# Nanobody design against a Bacillota DUF2283 protein

The nanobody covered a patch of two short strand segments and their adjoining loops on a DUF2283 domain-containing protein from Bacillota. This surface mixed hydrophobic leucines and valines with charged side chains.

Target sequence: MTRAPKIINNALTKYDKSHDVLHIFFFPELLSVDDEEFPGIVIRRAVRDDRITGITILDFSRKDEDLLNNLLPEFDFSGLHKQIIQ

Starting nanobody: QVQLVESGGALVQPGGSLRLSCAASGFTFSIVYSRWYRQAPGKEREWVAGIDSDTGDTSYEDSVKGRFTISRDDARNTVYLQMNSLKPEDTAVYYCAKVTKESPTTARQYWGQGTQVTVSS

Residues are numbered sequentially along each chain, not by an antibody scheme. Nothing was measured in a laboratory: all structures were predicted, and every outcome was judged from those predictions. Each candidate was made from the best design so far, called the reference, and compared with it.

## 1. Leucine in place of Ser103

This CDR3 mutation gave a poorer predicted binder and was dropped. Ser103 had only grazed target Leu31, and the leucine candidate could not be placed confidently on the target. So slight an original contact did not explain the loss.

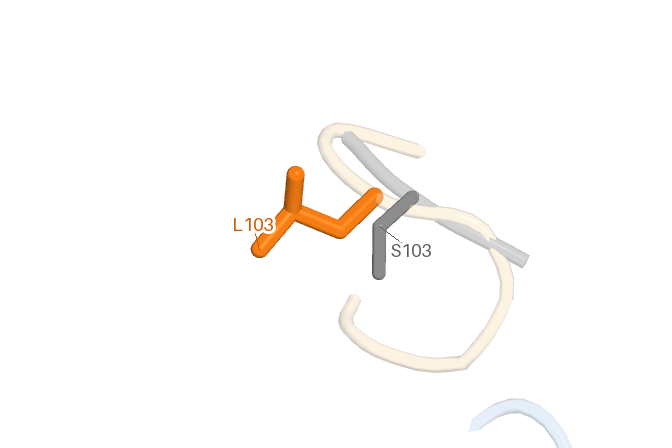
Leucine in place of Ser103, with the old side chain gray and the new one orange; target residues, blue in these close-ups, are too distant to appear here. Throughout, dashed lines are the polar contacts of just the one model drawn; the discussion ignores those that don't recur across predictions.

## 2. Glutamine in place of Thr105

The candidate was a poorer predicted binder, so Thr105 stayed. This CDR3 threonine had packed against target Glu29, while its backbone hydrogen-bonded to target Arg44 and the backbone of target Ser32. No reliable pose emerged with glutamine, whose longer side chain may have disturbed that arrangement.

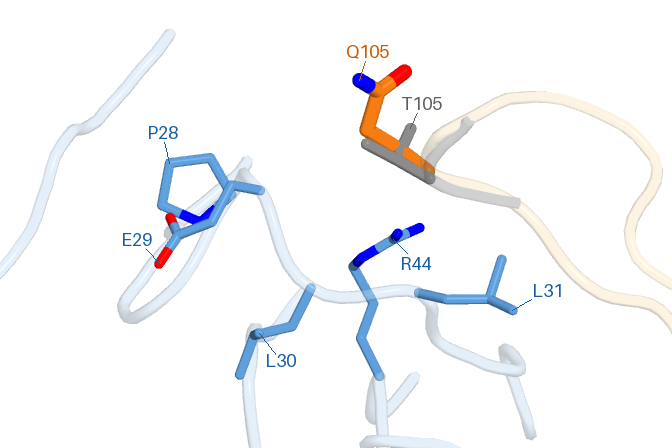
Glutamine in place of Thr105, beside target Pro28, Glu29, Leu30, Leu31 and Arg44.

## 3. Lysine in place of Asp57

Reversing this CDR2 charge left predicted binding about the same, and the reference stood. Neither side chain contacted the target consistently. The salt bridge from binder Asp52 to target Arg48 disappeared, suggesting that it contributed little.

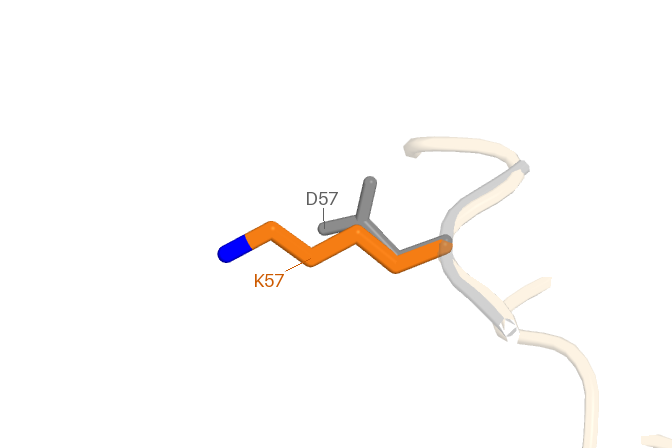
Lysine in place of Asp57, with the old binder laid onto the new pose and no target residue near enough to draw.

## 4. Aspartate in place of Tyr33, tyrosine in place of Ala107

Together these mutations made a poorer predicted binder, and neither was kept. In CDR1, Tyr33 had rested against target Val47 and Arg48. In CDR3, Ala107 had touched target Leu31 and shared a backbone hydrogen bond with target Ser32. The candidate's placement was uncertain, and lost aromatic packing, added bulk at position 107, or both could have been responsible.

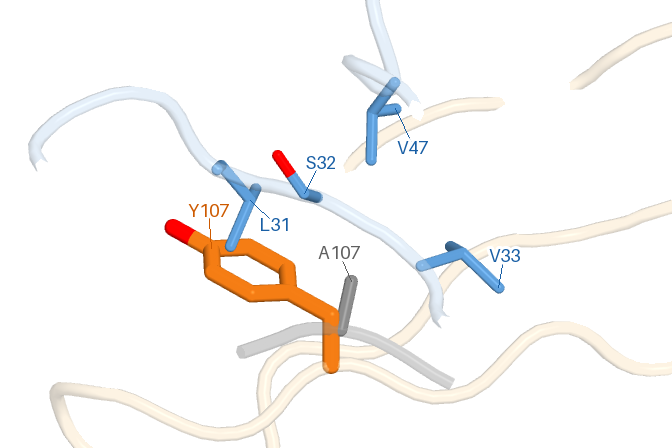
Tyrosine in place of Ala107, laid onto the earlier design's pose beside target Leu31, Ser32, Val33 and Val47.

## 5. Glycine in place of Arg35

Removing this CDR1 side chain produced a poorer predicted binder, which was set aside. Arg35 had packed against target Val47 and hydrogen-bonded to its backbone. Glycine had no side chain for either role, which may be why no convincing pose was found.

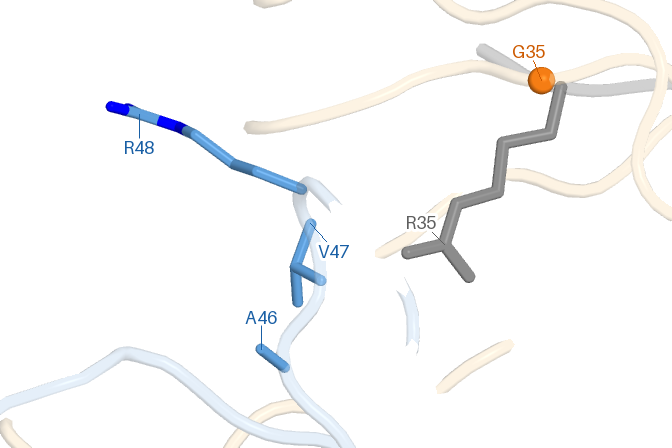
Glycine in place of Arg35, with target Ala46, Val47 and Arg48.

## 6. Serine in place of Thr105

A poorer predicted binder resulted, and threonine was retained. Serine preserved the hydroxyl and could in principle have made the same backbone bonds to target Ser32 and Arg44, yet the complex was not confidently modelled. Since glutamine also fared worse, threonine's compact, branched shape probably mattered, either for packing against target Glu29 or for holding the backbone extended.

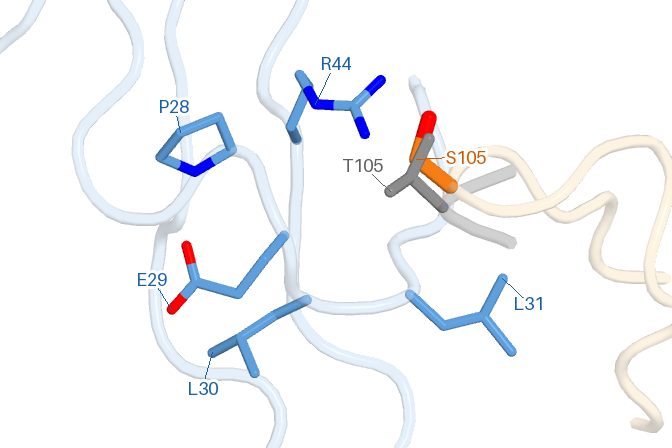
Serine in place of Thr105, near target Pro28, Glu29, Leu30, Leu31 and Arg44.

## 7. Glycine in place of Ser103

This candidate was a better predicted binder and became the reference. Glycine, like serine, merely brushed target Leu31, and binder Asp52 lost its salt bridge to target Arg48, so the contacts did not account for the gain. CDR3 may have preferred a turn that glycine adopts easily, which would also fit the result with leucine.

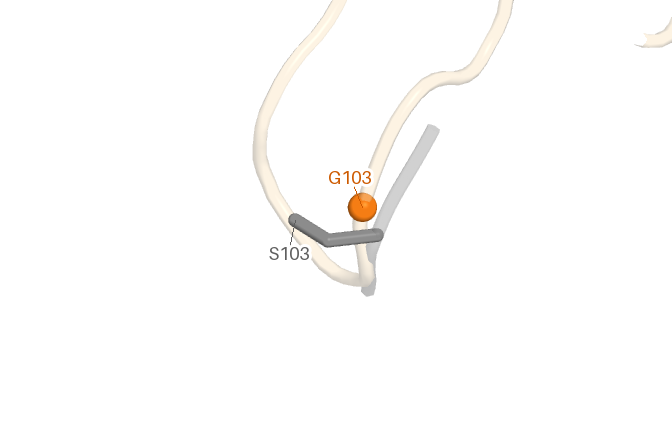
Glycine in place of Ser103, with no target residue close enough to show.

## 8. Tryptophan in place of Tyr33, valine in place of Ala107

The pair yielded a better predicted binder, and both mutations were carried forward. In the reference, Tyr33 had packed against target Val47 alone, whereas the broader tryptophan ring also reached target Arg48. The pose shifted: binder Arg35 gained a salt bridge to target Asp50, and binder framework residue Trp47 settled against target Asp49 and Asp50.

CDR3 meanwhile gave up contacts. Val107 still touched target Leu31 but lacked alanine's packing against target Val33 and its backbone bond to target Ser32. Binder Thr105 lost its hold on target Glu29, Ser32 and Arg44. The gains apparently outweighed these losses, although neither mutation could be credited separately.

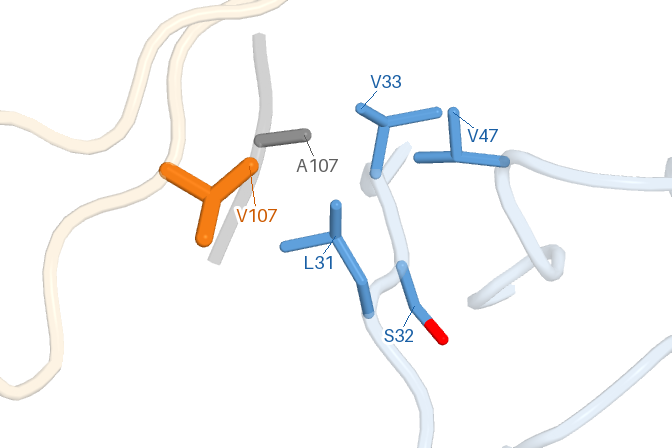
Valine in place of Ala107, with target Leu31, Ser32, Val33 and Val47.

## 9. Glycine in place of Val107

With glycine here, the nanobody was a better predicted binder and took over as the reference. Position 107 exchanged packing against target Leu31 for a hydrogen bond to the backbone of target Ser32. Binder Thr105 recovered its own backbone bond to that serine and packed against target Glu29 and Leu30. Removing the branched side chain probably let CDR3 lie close enough to pair with the target strand.

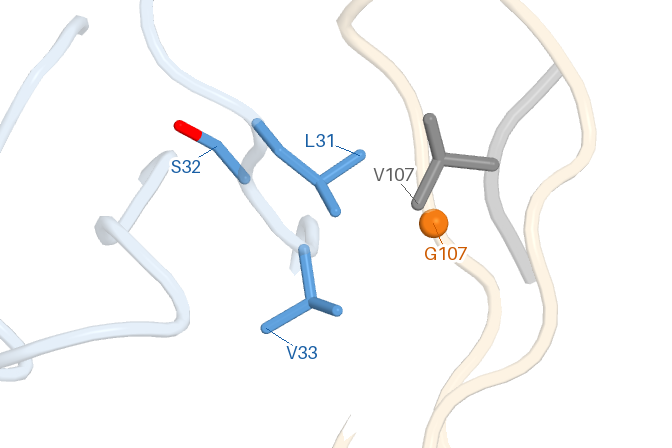
Glycine in place of Val107, beside target Leu31, Ser32 and Val33.

## 10. Aspartate in place of Thr106, leucine in place of Gln109

These CDR3 mutations gave a poorer predicted binder and were discarded. Thr106 had only skimmed target Leu31, Ser32 and Arg44, and aspartate formed a salt bridge with that arginine. Leu109, however, scarcely reached target Val33, against which glutamine had packed.

Elsewhere, binder Trp33 traded its packing against target Val47 and Arg48 for a hydrogen bond to the Val47 backbone, and binder Arg35 lost its bond to the backbone of target Ala46. Binder Val32 gained contact with target Val47, and binder Asp52 paired with target Arg48. The new salt bridges seemingly did not offset the losses, but the two mutations' effects could not be separated.

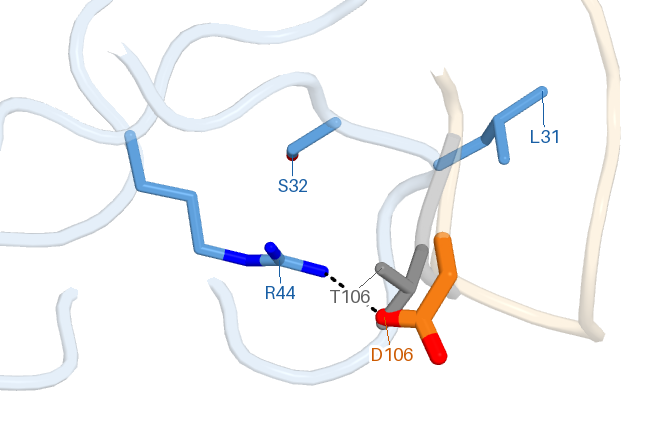
Aspartate in place of Thr106, with target Leu31, Ser32 and Arg44.

## 11. Valine in place of Thr106

The candidate was a comparable predicted binder and was not adopted. Valine, similar in shape but lacking the hydroxyl, kept the faint contacts with target Leu31 and Ser32 and lost the one with target Arg44. The hydroxyl therefore appeared dispensable.

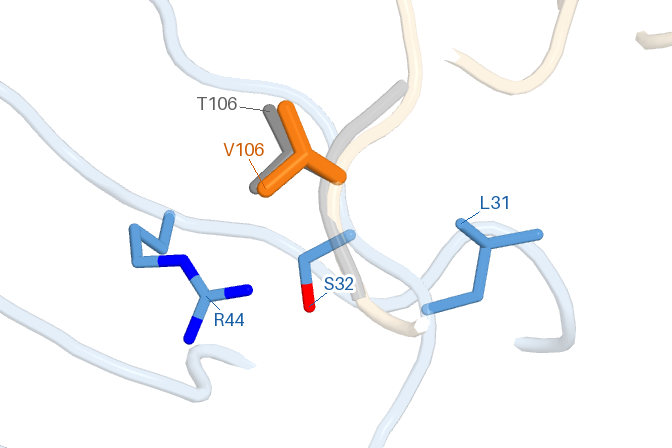
Valine in place of Thr106, near target Leu31, Ser32 and Arg44.

## 12. Arginine in place of Gly107

Arginine made the nanobody a far poorer predicted binder, so glycine remained. The new side chain lay against target Leu31, but binder positions 105 and 107 both lost their backbone bonds to target Ser32, and Thr105 no longer packed against target Glu29 and Leu30. A new hydrogen bond from binder Tyr37 to target Asp50 did not compensate. As with valine, bulk here seemed to hold CDR3 off the strand.

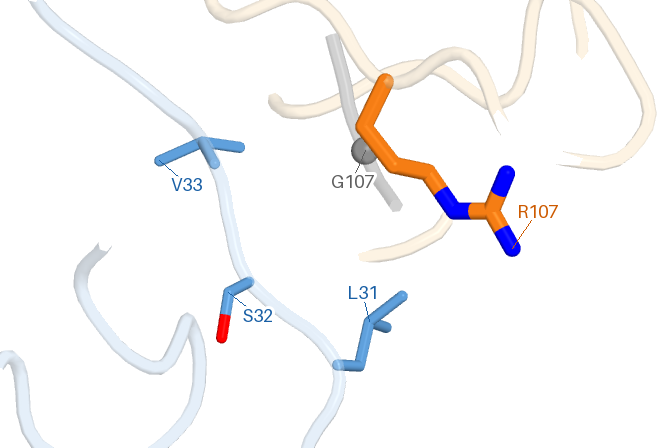
Arginine in place of Gly107, beside target Leu31, Ser32 and Val33.

## 13. Tyrosine in place of Arg35

The result was a far poorer predicted binder, and the reference was unchanged. Arg35 had hydrogen-bonded to the backbone of target Ala46 and Val47, packed against that valine and formed a salt bridge with target Asp50. Tyrosine gave no dependable pose, presumably because a rigid, neutral ring could not replace arginine's charge and multiple hydrogen-bond donors.

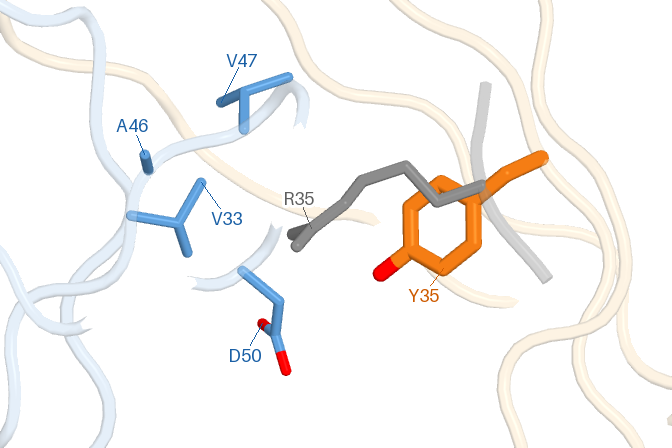
Tyrosine in place of Arg35, with target Val33, Ala46, Val47 and Asp50.

## 14. Methionine in place of Val99

This CDR3 mutation led to a far poorer predicted binder and was rejected. Methionine retained valine's packing against target Val33 and Val47 and added target Leu31, which binder Lys101 now contacted too. The contacts did not explain the decline, though a long, flexible side chain may have fitted less well than compact valine.

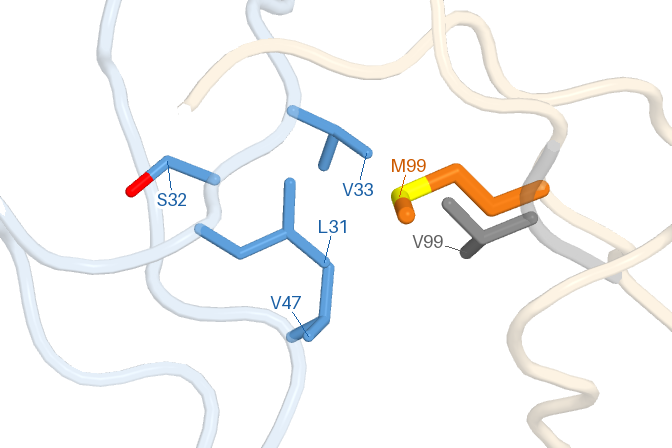
Methionine in place of Val99, among target Leu31, Ser32, Val33 and Val47.

## 15. Lysine in place of Arg108

Predicted binding hardly changed, and Arg108 stayed in CDR3. Both positively charged side chains made only glancing contact with target Val33, consistent with a peripheral position.

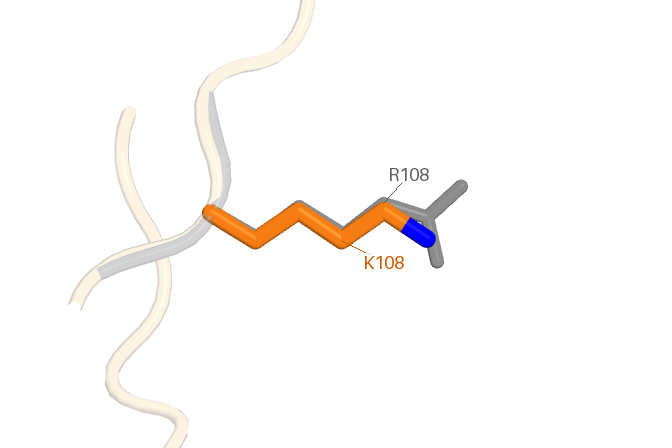
Lysine in place of Arg108, with no target residue within drawing range.

## 16. Serine in place of Thr106

Serine gave neither a better nor a poorer predicted binder, so the reference was kept. Light contacts with target Leu31 and Ser32 persisted, while that with target Arg44 vanished. Alongside the valine result, this suggested that several small side chains could serve here.

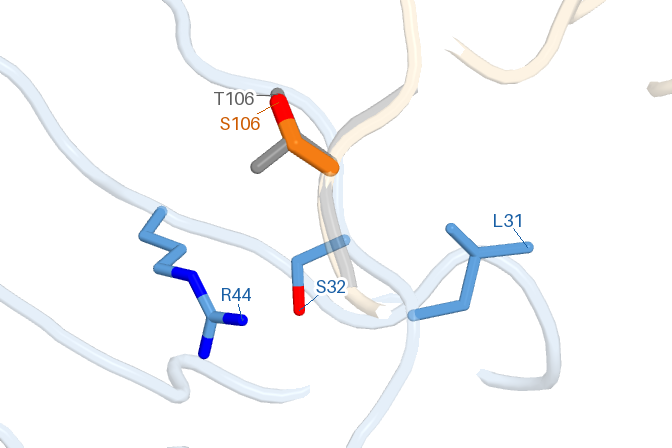
Serine in place of Thr106, beside target Leu31, Ser32 and Arg44.

## The resulting design and the target's preferences

Candidate 9 was the best design, carrying tryptophan in place of Tyr33 and glycine in place of both Ser103 and Ala107. It was a far better predicted binder than the start, although its interface was modelled with only moderate confidence.

Final nanobody: QVQLVESGGALVQPGGSLRLSCAASGFTFSIVWSRWYRQAPGKEREWVAGIDSDTGDTSYEDSVKGRFTISRDDARNTVYLQMNSLKPEDTAVYYCAKVTKEGPTTGRQYWGQGTQVTVSS

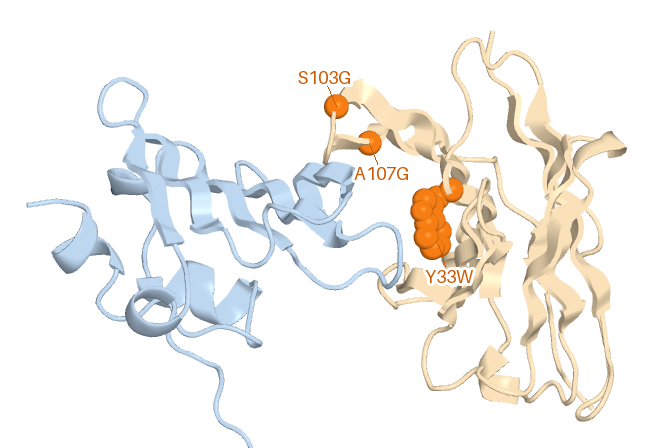
The whole final complex, with the target pale blue, the binder pale orange and the side chains that differ from the start as orange spheres.

The predictions favored a binder that held two neighboring parts of the target. Along target Ala46 to Asp50, they favored arginine at binder position 35 for its backbone bonds and salt bridge, and an aromatic ring at position 33, though that position was never changed alone. Binder Trp47 packed against the target's aspartates. Binder Ser59 and Asp57 also engaged target Arg48 in the final model, so the earlier tolerance of lysine at position 57 may not carry over.

Along target Glu29 to Val33, they favored close backbone pairing with Ser32, supported by binder Thr105 and Gly107, with Gly103 probably helping to shape the loop. Binder Gln109 packed against target Val33, and compact binder Val99 spanned target Val33 and Val47. Conservative mutations at binder positions 106 and 108 made little difference. The predictions argued against replacing binder Arg35 or Thr105, adding bulk at positions 99, 103 or 107, and trading established packing for new salt bridges.